Side-chain replacements in a nanobody modeled against a ribonuclease P protein

An arginine, with a long aliphatic stem and a charged tip, projects from a helix at the site examined on the target, the ribonuclease P protein component from Chloroflexota. All structures and binding outcomes described here were predicted from modeled complexes, and none was measured.

Target sequence: MGLPRPLRLTNTHDFARIRAQGRTERGRLLLVNVAPNGLQANRYGIVTSKRLGGAVVRNRVRRLLREAIRAEDAALQRGWDVVIVAHPAAAGLPLVDLHGAYRTLIEQAGLLHDEDDSRGL

Starting nanobody: EVQLVESGGGLVQPGGSLTLSCAASGSISRFDVVAWYRQAPGKKRELVAGITKGGKTFYMDSVKGRFTISRDNAKNSVYLQMNSLRAEDTAVYYCAAFSEDDPYLETYWGQGTLVTVSS

A model of the two together, with the target as the first chain:
Amino acid sequence: MGLPRPLRLTNTHDFARIRAQGRTERGRLLLVNVAPNGLQANRYGIVTSKRLGGAVVRNRVRRLLREAIRAEDAALQRGWDVVIVAHPAAAGLPLVDLHGAYRTLIEQAGLLHDEDDSRGL
Amino acid sequence: EVQLVESGGGLVQPGGSLTLSCAASGSISRFDVVAWYRQAPGKKRELVAGITKGGKTFYMDSVKGRFTISRDNAKNSVYLQMNSLRAEDTAVYYCAAFSEDDPYLETYWGQGTLVTVSS
Repeated sequence: MGLPRPLRLTNTHDFARIRAQGRTERGRLLLVNVAPNGLQANRYGIVTSKRLGGAVVRNRVRRLLREAIRAEDAALQRGWDVVIVAHPAAAGLPLVDLHGAYRTLIEQAGLLHDEDDSRGL
Repeated sequence: EVQLVESGGGLVQPGGSLTLSCAASGSISRFDVVAWYRQAPGKKRELVAGITKGGKTFYMDSVKGRFTISRDNAKNSVYLQMNSLRAEDTAVYYCAAFSEDDPYLETYWGQGTLVTVSS
């Protein structure tokens, strides 16, 4: 038995709810839509459209975005649903570009922890 | 090109019923989800109900048991039956169609239909 998987957005109701009440930050490569979820955890969804490319291209972008999500998860405030949409311009780009685009958008959305709060120990 | 047209809104007494329709100019079978949203004056838009291509339905808590969403692919239409209406249901109701694969890049919205619940 492996470690528990990170929480993921998997049901249509959550995507539809976030679409109605969420905040959207847009960039050239990615878009993020974020909404409070009332939980003590974050949940992540990744959208790759057919315009991004074929299945191989979409799966690669999805894998790279999961790596970026994992890398930033500890730096985010808890209690957020986060949907990441990859624009066609993201196809073929390396992890560093997608990660940087993701980091910028979650920062713009105000989801990063305040560094001073973590030092209040 | 797909256009969505809502109809069926109007003035109704508390406890009354209305049926809203969302008619598509093209095939709605290309969309994974068709959903109803509403927006009351001065409030944020909220999800009301939705139906998937496979026929699964979902509802916001406050309308569960009172509202029913249904779909007729032959007529390219989605319906919202609203029963036991309350003043809090007063809003402009919007139909939207989108793909779960691409919910923010390929979405179509109707113009809205007003529902007023008042004695």

Numbering is sequential along each chain and follows no antibody scheme. In the starting model, binder framework residues Y37 and L47, CDR2 residue F58 and CDR3 residue F98 lay against the target helix spanning T12 to A20, which carries that arginine, R19. Binder residues 103 to 105 of CDR3 reached the target's strands around L31, V47 and V85. Each mutant was built on the running best, initially the starting nanobody.

Relative to the running best, V33T seemed to leave predicted complex formation unaffected. In CDR1, valine had only grazed target T12, and the similarly sized threonine sat more closely against it without evident benefit. Valine was retained.

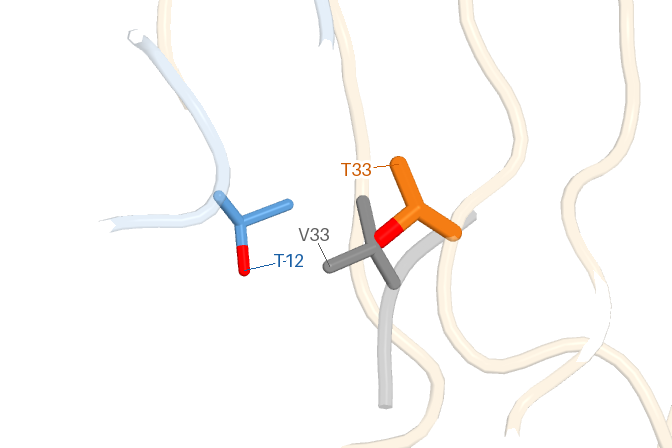
V33T beside target T12, with the old side chain in gray, the new one in orange and the target in blue. The close-ups each come from a single predicted structure, whose polar contacts are dashed; only those that persist from model to model count as bonds in the text.

The mutant D101L/P103Y was predicted to bind far less readily and was discarded. In CDR3, D101 had skirted target V47, S49 and K50, while P103 had rested on V47. No reliable complex emerged, so the effect of removing a charge could not be separated from that of exchanging a rigid proline for a bulky ring.

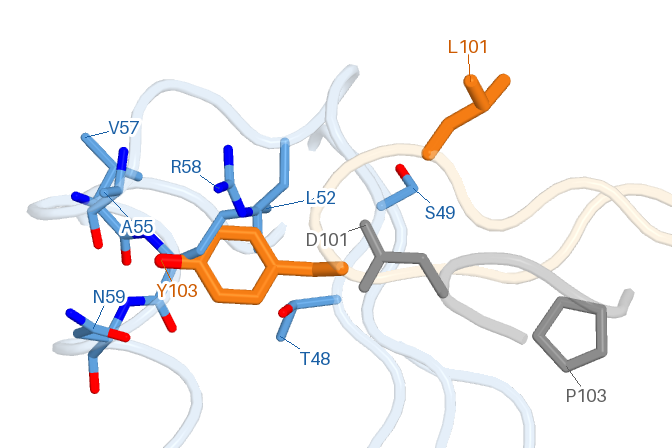
D101L/P103Y laid onto the earlier pose, near target residues including T48, S49, L52 and R58.

With F58Y/L105D, predicted binding weakened sharply, and neither replacement was kept. Binder F58 had covered target T12, H13 and A16, and L105 had met target V85. Both replacements added polarity at packing contacts, a plausible cost, although the mutant could not be placed with confidence.

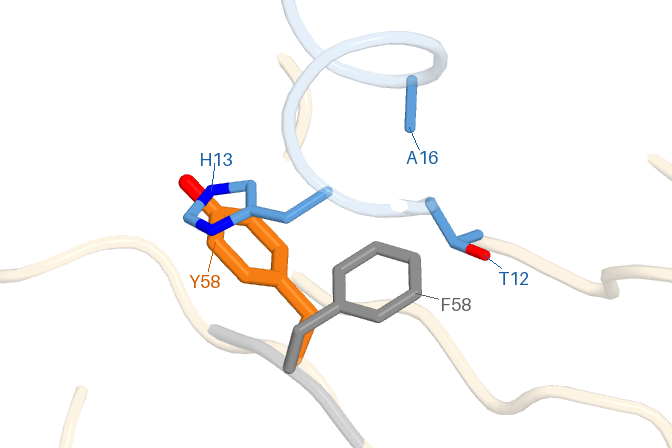
F58Y laid onto the earlier pose, with target T12, H13 and A16.

Once E100Y was made, the modeled interaction was strengthened, and this mutant became the running best. Like the glutamate, the CDR3 tyrosine hydrogen-bonded to target T12, but it also packed against that residue. Binder D101 and P103 settled onto target S49, and D101 gained a hydrogen bond to the K50 backbone. A closer fit of the loop probably explained the gain.

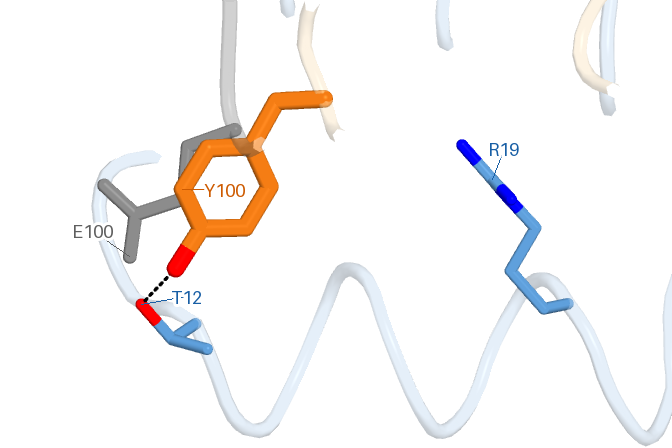
E100Y with target T12 and R19.

Swapping in Y59H/S99W gave a mutant expected to bind much like the running best, which stayed in place. CDR2 position 59 lost a faint contact with target H13. CDR3 position 99 gained a hydrogen bond to target R19, but through its backbone, with no evident role for the large new ring.

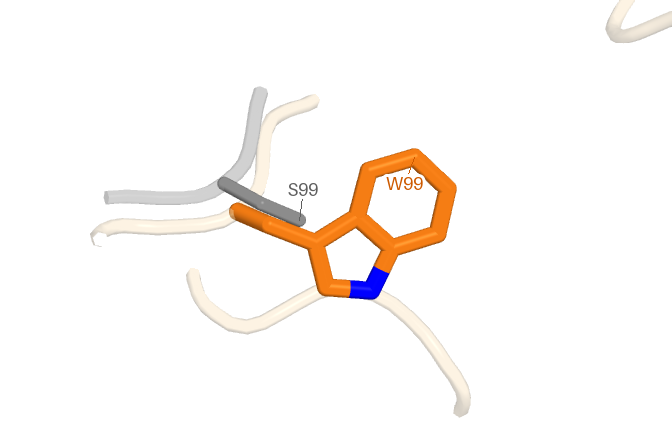
S99W, with no target residue close enough to be drawn.

Relative to the running best, S99L/Y100L strongly favored predicted complex formation, and both leucines were carried forward. L99, like the serine, only brushed target R19. L100 kept the packing on target T12 but gave up the hydrogen bond. Binder Y37 also lost its packing on target A16, and D101 its bond to target K50. Leucine may have fitted beside the helix better than tyrosine, but the contacts did not explain so large a gain, and neither replacement was tested alone.

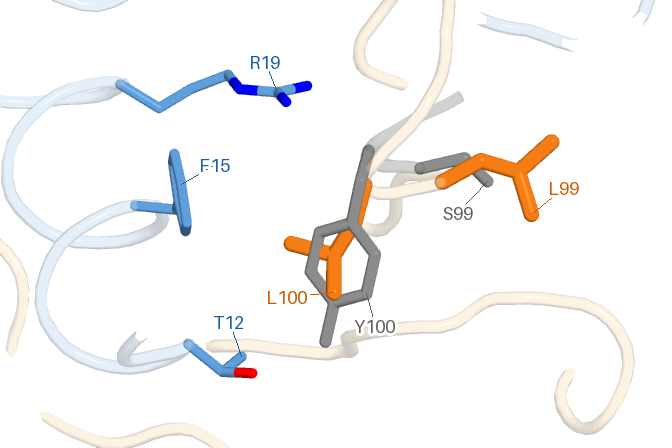
S99L/Y100L with target T12, F15 and R19.

The mutant L100E/L105G was computed to bind far less readily and was dropped. E100 hydrogen-bonded to target T12 and lay against T12 and F15. Glycine gave up the leucine's packing on target R19, L31, N33 and V85, and binder Y104 lost contact with target H87. Partial burial of a charge, the lost packing or both could have been responsible.

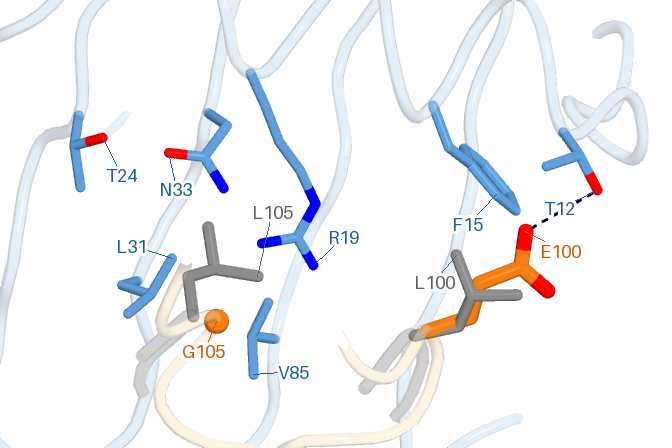
L100E/L105G with target residues including T12, F15, R19, L31 and V85.

With T52D/L99D, predicted binding held steady, and the running best was unchanged. CDR2 position 52 lost its marginal contact with target T12, while D99 formed a backbone hydrogen bond to target R19. Neither new carboxylate found a partner on the target, which may explain the indifference.

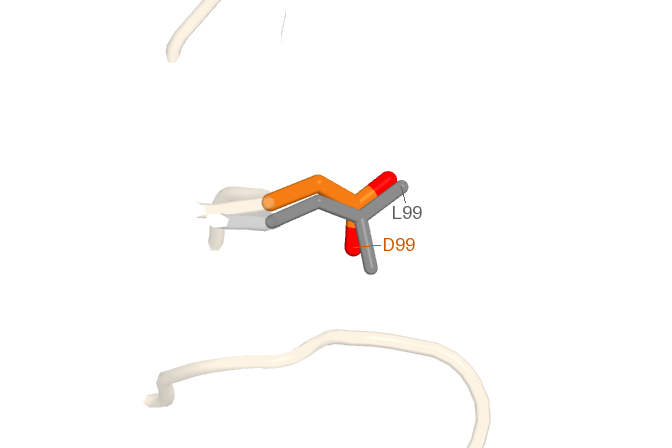
L99D, with no target residue near enough to be shown.

Once L105G/E106L was introduced, the computed interaction was strengthened, and the pair joined the running best. Glycine again shed the leucine's packing, but L106 made a backbone hydrogen bond to target R19, which the glutamate had by then scarcely reached. In the binder framework, Y37 gained packing on target A16 and R19, and K44 on Q21, while CDR3 lost contacts with target T12, R51 and H87. A more flexible loop may have let the binder settle onto the helix. Glycine was thus acceptable at 105 in this setting, which cast suspicion on L100E in the earlier pairing.

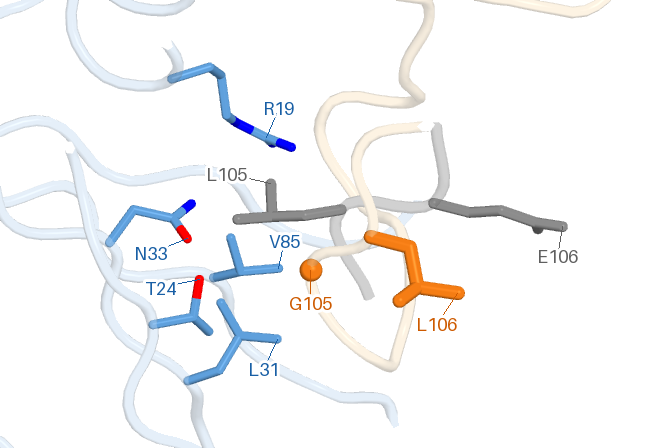
L105G/E106L with target R19, T24, L31, N33 and V85.

Swapping in Y59L/F98Y produced a far weaker predicted binder, which was set aside. Position 59 lost only its slight touch on target H13. Binder F98 had packed against target A16 and R19, whereas tyrosine kept the R19 contact and hydrogen-bonded to the backbone of A16 and A20. Binder Y37 lost its own bond to A16 and its packing on A16 and R19, and new backbone bonds from CDR3 to target H87 and R19 apparently did not compensate.

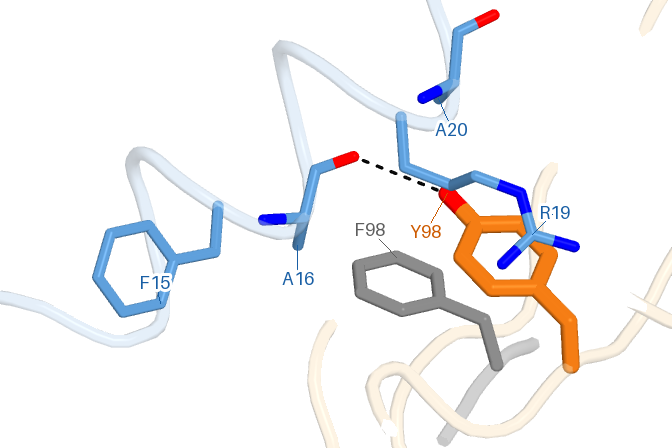
F98Y with target F15, A16, R19 and A20.

Relative to the running best, L99Y/D101Y disfavored modeled complex formation and was not adopted. Position 99 remained at the fringe of target R19. Binder D101 had regained its hydrogen bond to the target K50 backbone in the running best, and tyrosine traded this for packing on V47 while still touching S49. That trade was the likelier cause, though it was not isolated.

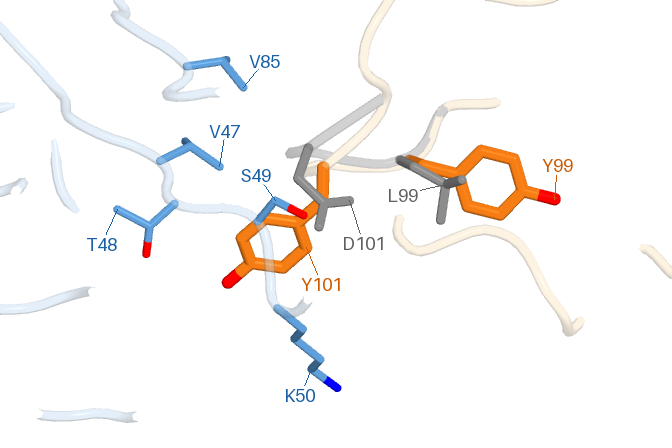
L99Y/D101Y with target V47, T48, S49, K50 and V85.

Carrying F98Y alone, the binder was predicted to bind far less readily, so phenylalanine stayed. The tyrosine again bonded to the target A16 backbone, while binder Y37 lost its packing on A16 and R19, and K44 its contact with target Q21. One added hydroxyl was therefore sufficient for a large loss, probably because it crowded the framework away from the helix.

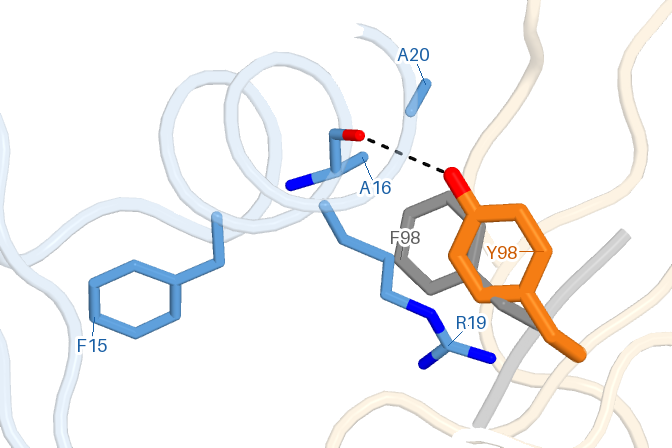
The single replacement F98Y beside target F15, A16, R19 and A20.

With G105S/L106Q, expected binding weakened greatly, and the mutant was rejected. Serine gained packing on target L31 and a hydrogen bond to N33. Glutamine lost the backbone bond from position 106 to target R19, although binder L99 formed one instead. The glycine and leucine may have supported a loop shape worth more than the added contacts.

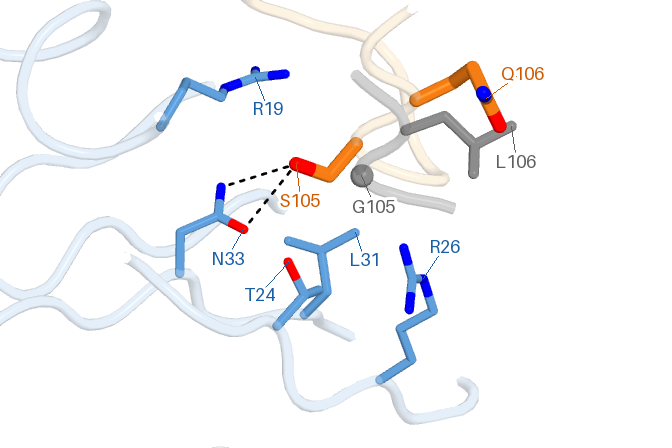
G105S/L106Q with target R19, T24, R26, L31 and N33.

Once F58H/F98D was made, the predicted interaction was severely undermined, and both phenylalanines were retained. Their rings had shared target A16, with F58 extending to T12 and H13 and F98 to R19. The mutant had no dependable pose, but polar residues presumably made poor substitutes for this nonpolar cover.

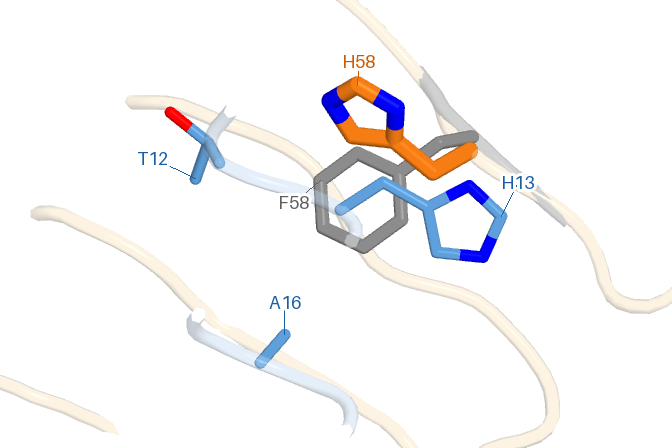
F58H laid onto the earlier pose, with target T12, H13 and A16.

Swapping in F98Q/T107E left a much weaker binder by prediction, and it was not kept. The pair removed both the ring that lay on target R19 and the CDR3 threonine that hydrogen-bonded to it. Glutamate could in principle pair with arginine, but no trustworthy complex was obtained to show this.

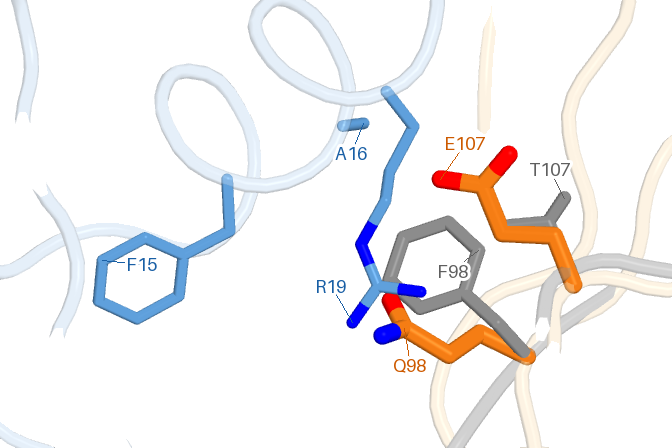
F98Q/T107E laid onto the earlier pose, with target F15, A16 and R19.

Relative to the running best, F98E/D101L strongly disfavored predicted complex formation and was discarded. It put a charge where the ring had met target A16 and R19, and removed the aspartate that had bonded to the target K50 backbone. The binder's placement was uncertain, and either change could have contributed.

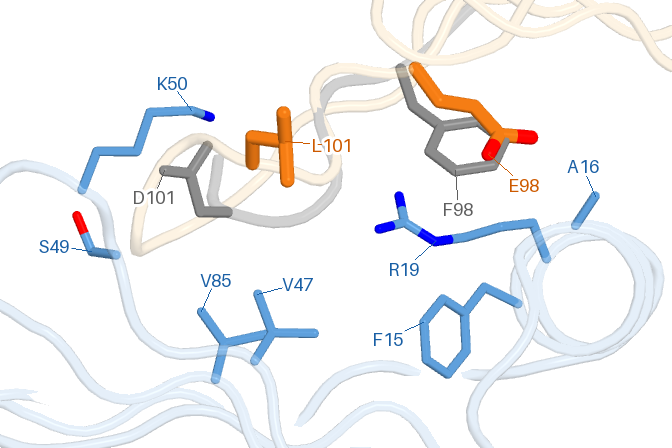
F98E/D101L laid onto the earlier pose, with target residues including A16, R19, S49 and K50.

The best design overall carried S99L/E100L/L105G/E106L. Its interface was modeled with confidence, and its predicted binding was far better than that of the starting nanobody.

Final nanobody: EVQLVESGGGLVQPGGSLTLSCAASGSISRFDVVAWYRQAPGKKRELVAGITKGGKTFYMDSVKGRFTISRDNAKNSVYLQMNSLRAEDTAVYYCAAFLLDDPYGLTYWGQGTLVTVSS

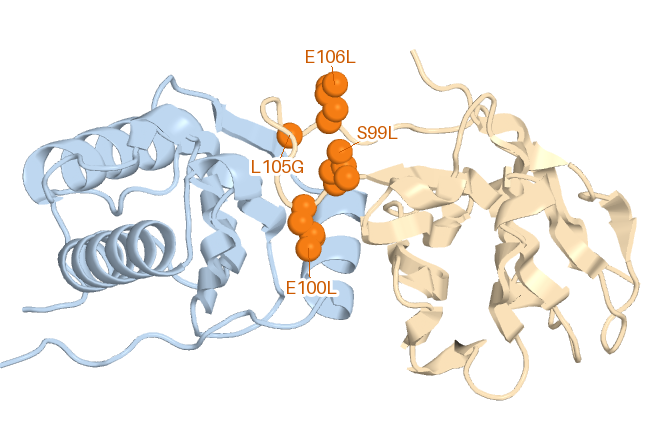
The final complex, with the target in pale blue, the binder in pale orange and side chains that differ from the start as orange spheres.

The predictions favored a binder that covered the target helix with largely nonpolar side chains: F58 over T12, H13 and A16, F98 over A16 and R19, and an uncharged residue at 100, finally leucine against F15. Binder Y37, K44, R45 and L47 completed this face but were never varied. Around target R19, the preferred loop paired glycine at 105 with leucine at 106, with hydrogen bonds to the arginine from the L106 backbone and T107. Aspartate at binder position 101 appeared to suit the target K50 backbone, whereas binder positions 33, 52 and 99 seemed tolerant. The predictions argued most clearly against polarity at binder position 98, even a single hydroxyl, and less directly against polar rings at 58. Extra hydrogen bonds were not favored when they came at the expense of framework packing on the helix.